The target is a carrier domain-containing protein from Actinomycetes.

Target sequence: MTSSGVGHQFVMDFLRERRPDIGPLDPNLDLIESRIISSMMFVEFLYRLEEKTGQEINLEDVVPDDFRTINQIEARFFS

Starting nanobody, numbered sequentially along its chain: EVQLVESGGGVVQPGGSLRLSCVASRIIYILEDVAWYRQTPGNQRDWLATIMAIGLTFYADSVKGRFTVSRDNAKNTVYLQMNSLRPEDTALYYCRDLDGDYWGQGTLVTVSS

Here is the predicted structure of the unmutated complex.
Amino acid sequence: MTSSGVGHQFVMDFLRERRPDIGPLDPNLDLIESRIISSMMFVEFLYRLEEKTGQEINLEDVVPDDFRTINQIEARFFS
Amino acid sequence: EVQLVESGGGVVQPGGSLRLSCVASRIIYILEDVAWYRQTPGNQRDWLATIMAIGLTFYADSVKGRFTVSRDNAKNTVYLQMNSLRPEDTALYYCRDLDGDYWGQGTLVTVSS
């Protein structure tokens, strides 16, 4: 299995904390359409992302399409 | 017990616009995370857009740039502004409350020349 790197693992770790039995996800699966990430989880995710990356991430500056898939999150915040 | 009520559907020509509205059947029920879907006969409901209580909006690629989801919290109402309508947008449109998993009965949009 090809590793997608730190960003992919970070997202999966976050999801598994809330859904311990969640299996592998297609890195192109739309996390919003599939309702894997809710509004409450999204705010928590941003906080964890700030903690992980050291970047200040304000809700007002969020570009929604950066958060649709695992690949998009990795490209935006972990590349 | 809680149902959503869509309105604003109708018949328009290609290139036209419509604004759909979504309210809850109970005044006390506050809409938070709401999504719009549409369905054509014989097919699954297709996700179109989501507006989160925190203000973020997300769109399916098929409608991005043409549809805008918004909310008016004072009226407890969510809207779907549909511009540049095409015949393939003809469908029954539903709103869905994501917290309670409540749906409406749908409002019909017909786009024909």

All structures and effects on binding described here are computational predictions, not measurements.

## Variant 1: positions 33 and 54

With aspartate 33 to threonine in CDR1 and isoleucine 54 to leucine in CDR2, the nanobody is predicted to engage the target far worse. Its original Asp33 rests against target Ser39 and hydrogen bonds to that residue's backbone, while Ile54 meets the target's Val43 and Leu59. The variant cannot be placed reliably, and either mutation could be responsible. The starting design remains the current lead.

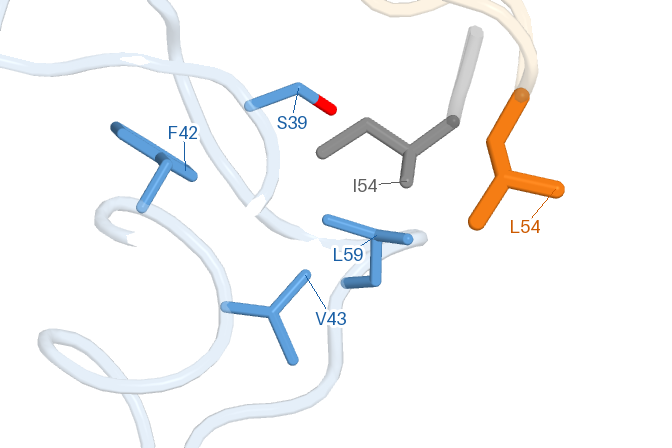
Isoleucine 54 to leucine, overlaid on the earlier pose, with the old side chain gray, the new one orange and target Ser39, Phe42, Val43 and Leu59 blue. Each close-up shows one of several predicted models, with close polar atoms joined by dashes; the description keeps to bonds found in a majority of the models.

## Variant 2: positions 33, 58 and 59

Taken together, aspartate 33 to threonine, phenylalanine 58 to isoleucine and tyrosine 59 to methionine appear to strongly disfavor predicted binding. In the lead's CDR2, Phe58 lies against target Ile32, Pro64 and Arg68, a surface isoleucine may cover poorly. The binder's Tyr59 hydrogen bonds to that arginine through its backbone, which methionine could in principle also do. No dependable pose emerges, and the mutations are dropped.

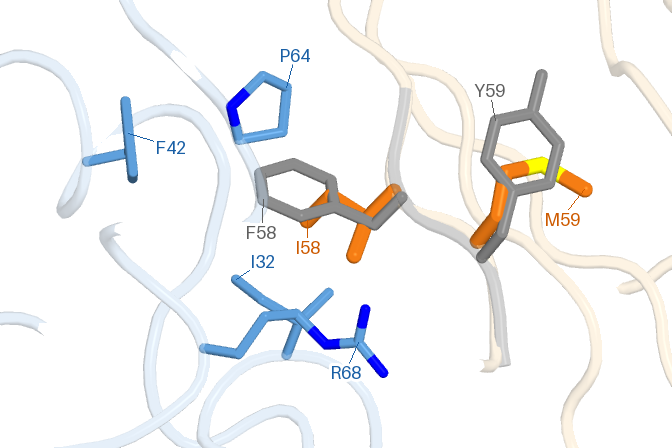
Phenylalanine 58 to isoleucine and tyrosine 59 to methionine, overlaid on the earlier pose beside target Ile32, Phe42, Pro64 and Arg68.

## Variant 3: positions 28 and 98

For isoleucine 28 to aspartate with leucine 98 to asparagine, the prediction is improved binding. Residue 28, in CDR1, makes no lasting target contact in either form. In CDR3, Asn98 keeps the leucine's packing and backbone hydrogen bond with target Arg35. Elsewhere, the backbone of binder Ile54 gains a hydrogen bond to target Ser39, but contacts at the mutated sites do not explain the improvement. This becomes the current lead.

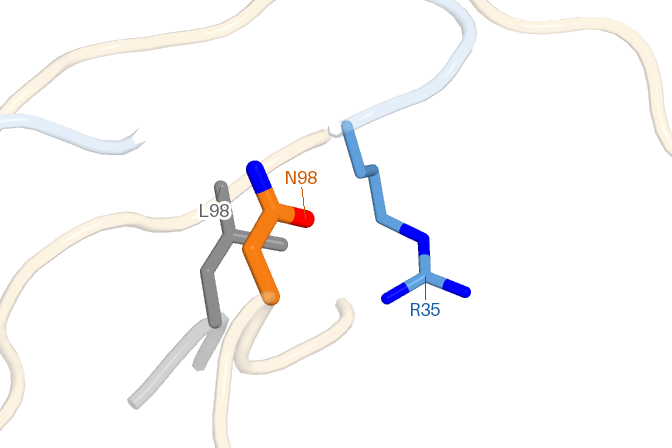
Leucine 98 to asparagine beside target Arg35.

## Variant 4: positions 30, 52 and 100

Engineered into the current lead, isoleucine 30 to serine, methionine 52 to phenylalanine and glycine 100 to tyrosine tighten predicted binding. In CDR2, Met52 touches target Ser39 and Phe42, and Phe52 extends this to Ile32 and Ser38. A broad, rigid ring plausibly fills this partly hydrophobic patch better than a flexible chain.

In CDR3, Tyr100 adds packing against target Arg35, while CDR1 residue 30 stays out of steady contact. Target Ser39 gains a hydrogen bond from binder Asp33 and loses the one from the Ile54 backbone. The credit cannot be divided, and all three mutations carry forward.

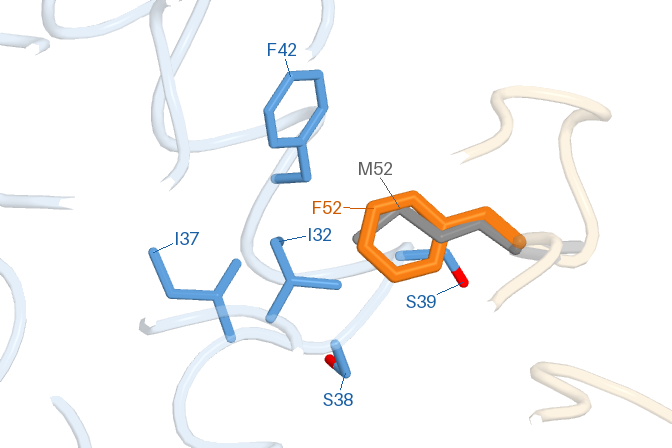
Methionine 52 to phenylalanine among target Ile32, Ile37, Ser38, Ser39 and Phe42.

## Variant 5: positions 29 and 57

The variant combining tyrosine 29 to isoleucine with threonine 57 to alanine is expected to be better able to bind. Residue 29 in CDR1 has no persistent target contact before or after, and residue 57 in CDR2 only grazes target Pro64 either way. Binder Asn98 shows renewed packing against target Arg35. An indirect effect on loop shape is possible, since the mutated residues' contacts offer no explanation. Both mutations join the current lead.

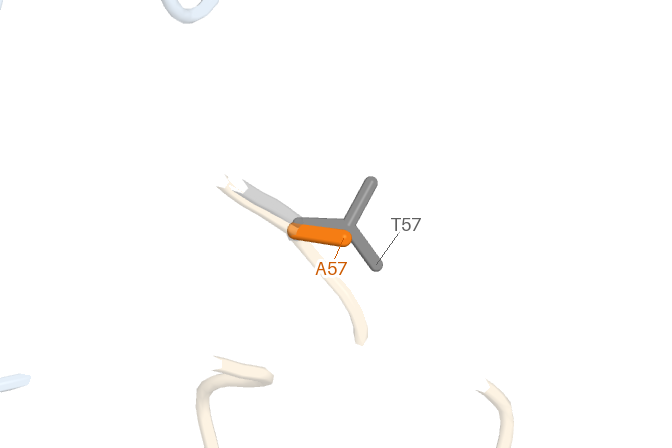
Threonine 57 to alanine, with no target residue near enough to draw.

## Variant 6: positions 56 and 59

With leucine 56 to glycine and tyrosine 59 to lysine in place, modelled engagement is far worse than for the current lead. The lead's Leu56, in CDR2, sits against target Phe42, Val62 and Pro64. Glycine removes that hydrophobic side chain and may loosen the loop, while lysine could bring unwelcome positive charge near target Arg68. Without a trustworthy pose these remain inferences, and neither mutation is kept.

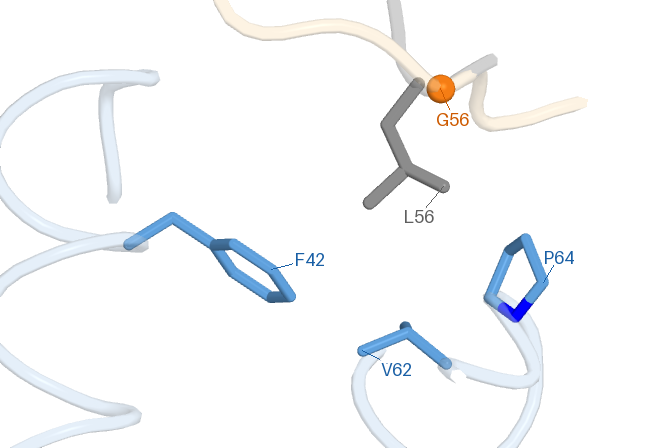
Leucine 56 to glycine, overlaid on the earlier pose beside target Phe42, Val62 and Pro64.

## Variant 7: positions 52 and 96

As a pair, phenylalanine 52 to serine and arginine 96 to aspartate are predicted to disfavor binding heavily. Serine is probably too small to span target Ile32, Ser38, Ser39 and Phe42 as the ring does. The lead's Arg96, in CDR3, lies near target Arg35, so reversing its charge looks attractive, but the complex is too uncertain to show any such benefit. The lead stands.

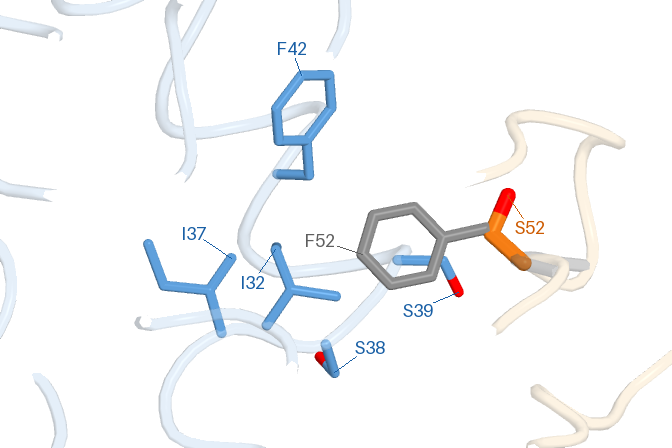
Phenylalanine 52 to serine, overlaid on the earlier pose among target Ile32, Ser38, Ser39 and Phe42.

## Variant 8: positions 56 and 98

For leucine 56 to tryptophan with asparagine 98 to glutamate, the computed call is greatly weakened binding. Trp56 keeps the leucine's partners and adds target Leu59, Val63 and Phe67. Target Arg35 gains a salt bridge from Glu98 and packing from binder Arg96. These richer contacts do not account for the result, although binder Ile54 loses touch with target Leu59, suggesting that the bulky indole crowds its neighbor. Both mutations are discarded.

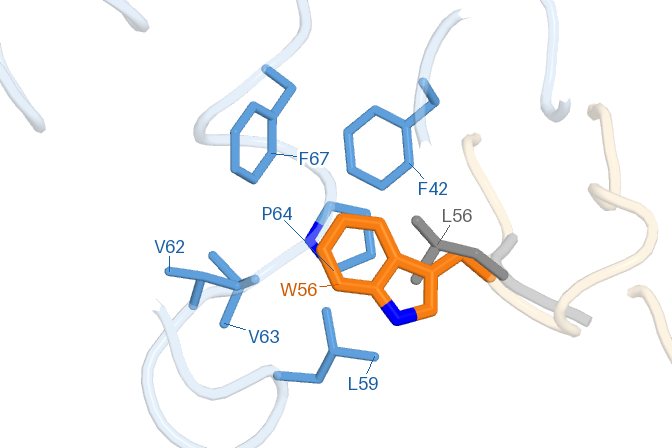
Leucine 56 to tryptophan among target Phe42, Leu59, Val62, Val63, Pro64 and Phe67.

## Variant 9: positions 56 and 98

Introduced into the current lead, leucine 56 to methionine and asparagine 98 to serine loosen predicted binding. Met56 reaches the same target residues as leucine: Phe42, Val62 and Pro64. Ser98 retains the backbone hydrogen bond to target Arg35 but no longer packs against it. That loss, or the cost of ordering a flexible methionine, may explain the decline. The lead is unchanged.

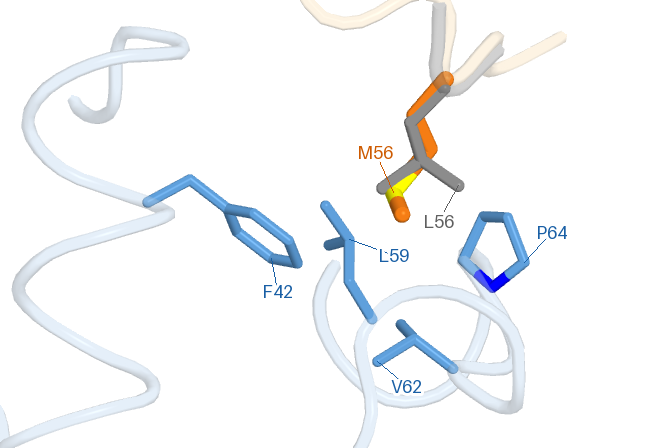
Leucine 56 to methionine beside target Phe42, Leu59, Val62 and Pro64.

## Variant 10: positions 58 and 96

Mutating phenylalanine 58 to methionine and arginine 96 to histidine is expected to leave the nanobody much less able to bind. Methionine is hydrophobic but lacks the flat face that Phe58 offers target Ile32, Pro64 and Arg68. Histidine should ease repulsion with target Arg35, yet the variant finds no convincing binding mode and is set aside.

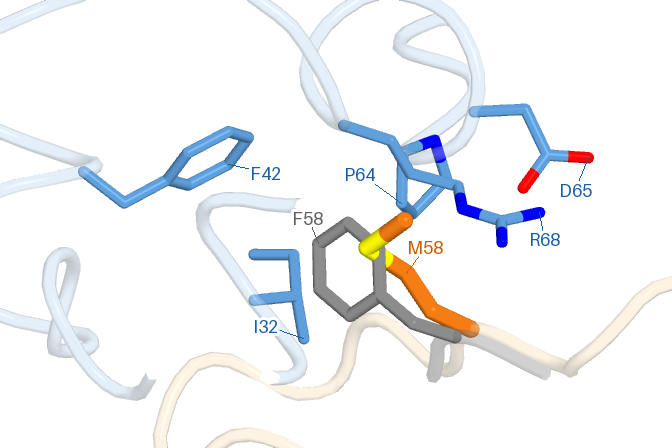
Phenylalanine 58 to methionine near target Ile32, Phe42, Pro64, Asp65 and Arg68.

## Variant 11: positions 57 and 58

With alanine 57 to serine and phenylalanine 58 to tyrosine in place, predicted engagement is far worse. Each mutation adds only a hydroxyl. Since residue 57 merely brushes target Pro64 and was threonine in earlier leads, suspicion falls on Tyr58, whose polar tip may fit poorly by target Ile32 and Pro64. The pose is too doubtful to confirm this, and the lead stays.

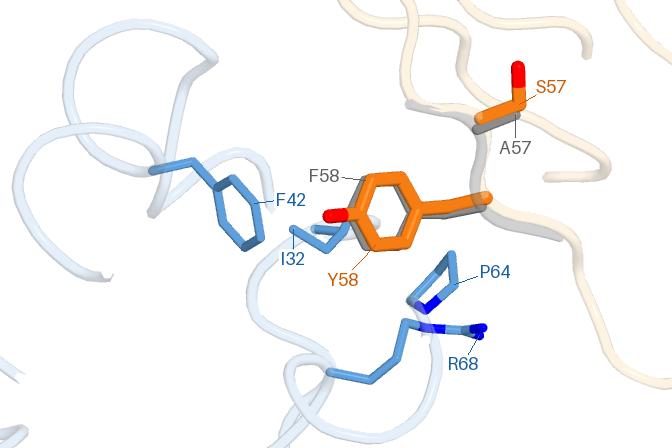
Phenylalanine 58 to tyrosine and alanine 57 to serine near target Ile32, Phe42, Pro64 and Arg68.

## Variant 12: positions 58 and 96

Together, phenylalanine 58 to methionine and arginine 96 to glutamate appear strongly unfavorable for computed binding. Glutamate could in principle pair with target Arg35, but no reliable complex is predicted. Losing the ring against target Ile32, Pro64 and Arg68 is a plausible cause shared with variant 10, although both variants also remove the binder's Arg96. Neither mutation is retained.

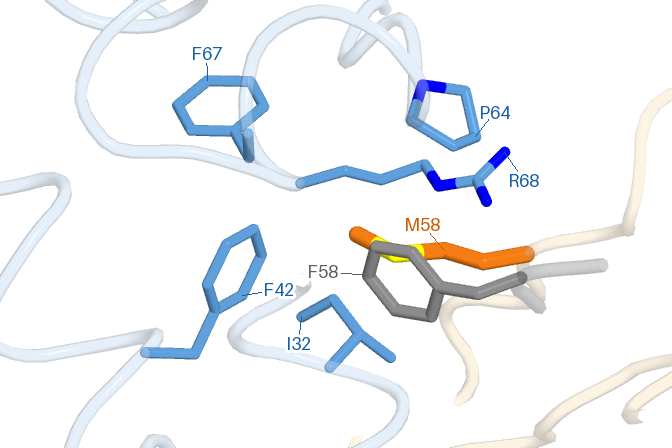
Phenylalanine 58 to methionine near target Ile32, Phe42, Pro64, Phe67 and Arg68.

## Variant 13: positions 53 and 58

For alanine 53 to glycine with phenylalanine 58 to leucine, the prediction is much weaker binding. The lead's Ala53 only skims target Ser39, but glycine could make CDR2 more mobile. Leucine keeps position 58 hydrophobic without reproducing the ring's shape against target Ile32, Pro64 and Arg68. The variant's placement is unresolved, and the lead holds.

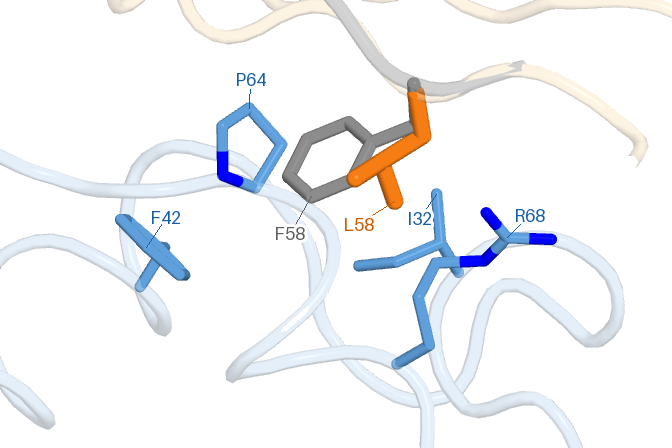
Phenylalanine 58 to leucine, overlaid on the earlier pose beside target Ile32, Phe42, Pro64 and Arg68.

## Variant 14: positions 98 and 100

Built into the current lead, asparagine 98 to leucine and tyrosine 100 to glycine roughly preserve predicted binding. Both restore starting residues. Leu98 makes the same backbone hydrogen bond and packing with target Arg35, and Tyr100 no longer has a steady contact to lose in this lead. The earlier gains may therefore owe more to the accompanying mutations. The lead keeps Asn98 and Tyr100.

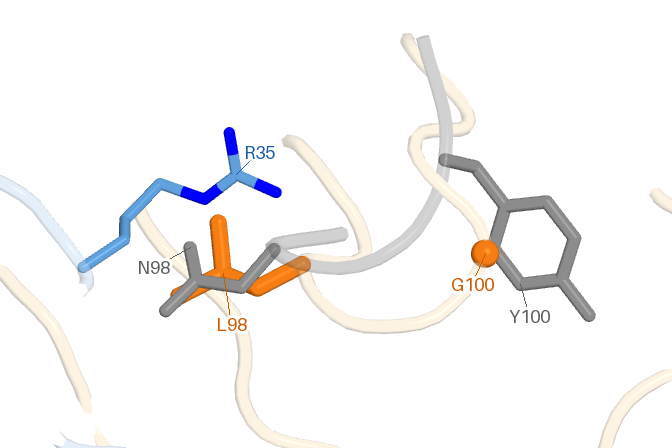
Asparagine 98 to leucine and tyrosine 100 to glycine beside target Arg35.

## Variant 15: positions 33 and 98

The variant with aspartate 33 to glutamine and asparagine 98 to tyrosine is predicted to be less able to bind. Gln33 keeps the hydrogen bond to the backbone of target Ser39, but loses the one to its side chain and packs against Ser38 instead. Tyr98 adds a hydrogen bond to the backbone of target Arg35 and also touches Ser38.

Nearby, the backbone of binder Ala53 bonds to target Ser39, while binder Phe52 loses target Ile32. The larger side chains may shift the fit at a cost the new bonds do not repay. The lead is retained.

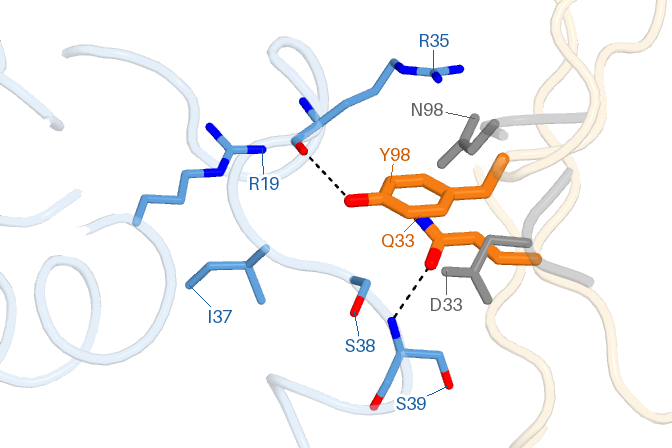
Aspartate 33 to glutamine and asparagine 98 to tyrosine near target Arg35, Ile37, Ser38 and Ser39.

## Variant 16: positions 52, 53 and 98

With phenylalanine 52 to lysine, alanine 53 to tyrosine and asparagine 98 to tyrosine, the nanobody is modelled as engaging the target far worse. Lysine would put a charge against the target's hydrophobic Ile32 and Phe42, and Tyr53 may be too bulky beside target Ser39. No credible pose is available to separate these effects from that of Tyr98, and none of the mutations is kept.

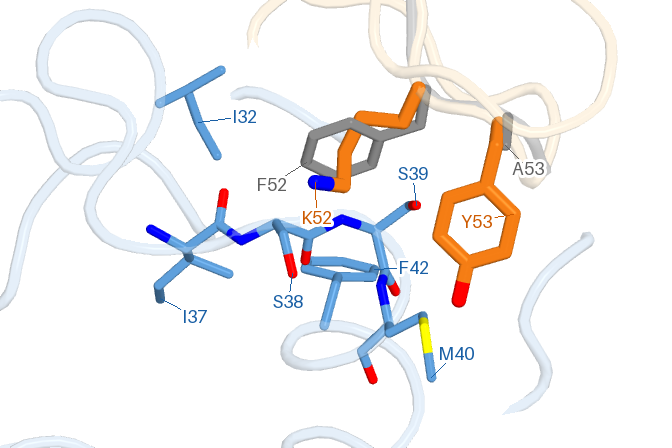
Phenylalanine 52 to lysine and alanine 53 to tyrosine, overlaid on the earlier pose near target Ile32, Ser38, Ser39, Met40 and Phe42.

## Variant 17: positions 54 and 58

In combination, isoleucine 54 to valine and phenylalanine 58 to arginine are computed to disfavor binding sharply. Valine shortens the side chain that reaches target Val43 and Leu59. Arginine would place positive charge on the target's nonpolar Ile32 and Pro64, close to its Arg68. Either could contribute, but the bound geometry is uncertain. The lead remains as it is.

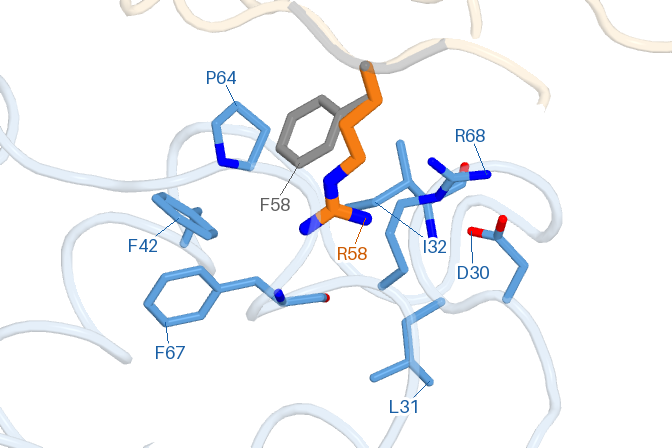
Phenylalanine 58 to arginine, overlaid on the earlier pose near target Asp30, Ile32, Phe42, Pro64 and Arg68.

## The final design and what the target wants

The best design is variant 5, predicted to bind far better than the start and with a confidently modelled interface. It carries Asp28, Ile29, Ser30, Phe52, Ala57, Asn98 and Tyr100.

Final sequence: EVQLVESGGGVVQPGGSLRLSCVASRIDISLEDVAWYRQTPGNQRDWLATIFAIGLAFYADSVKGRFTVSRDNAKNTVYLQMNSLRPEDTALYYCRDNDYDYWGQGTLVTVSS

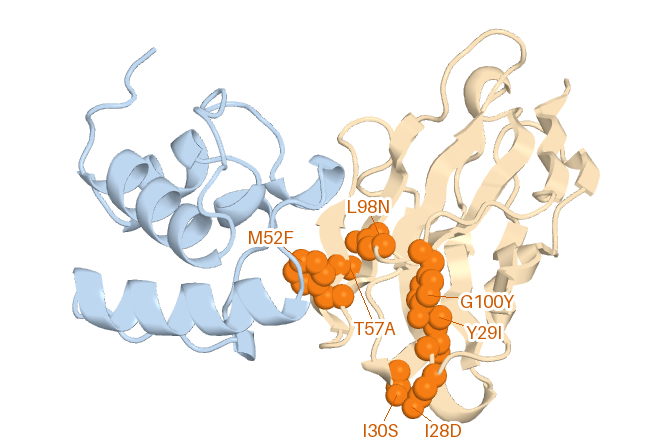
The final complex, with the target pale blue, the binder pale orange and side chains that differ from the start as orange spheres.

The predictions favor a closely fitted hydrophobic CDR2, although every variant combines mutations, so preferences at single positions are inferred. The binder does best with phenylalanine at 52 against target Ile32, Ser38, Ser39 and Phe42, and another at 58 against target Ile32, Pro64 and Arg68. Every variant replacing Phe58 fares far worse. Medium aliphatic side chains suit the positions between them, with Ile54 on target Val43 and Leu59, and Leu56 on target Phe42, Val62 and Pro64.

Around this core, the predictions favor a short hydrogen bond acceptor, Asp33, facing target Ser39. Binder position 98 bonds to target Arg35 through its backbone, and either asparagine or leucine supplies suitable packing. The backbone of binder Tyr59 similarly holds target Arg68. Other binder residues make contacts whose importance is untested: Thr50 with target Ile32, framework Trp47 with target Glu33 and Arg68, and framework Lys64 in a salt bridge with target Asp65.

The predictions argue against putting polar or charged groups at binder positions 52 and 58, making residue 56 much smaller or larger, or replacing Asp33. Removing the like charge of binder Arg96 near target Arg35 never rescues a variant that also loses one of the two phenylalanines, and added contacts alone do not ensure better predicted binding.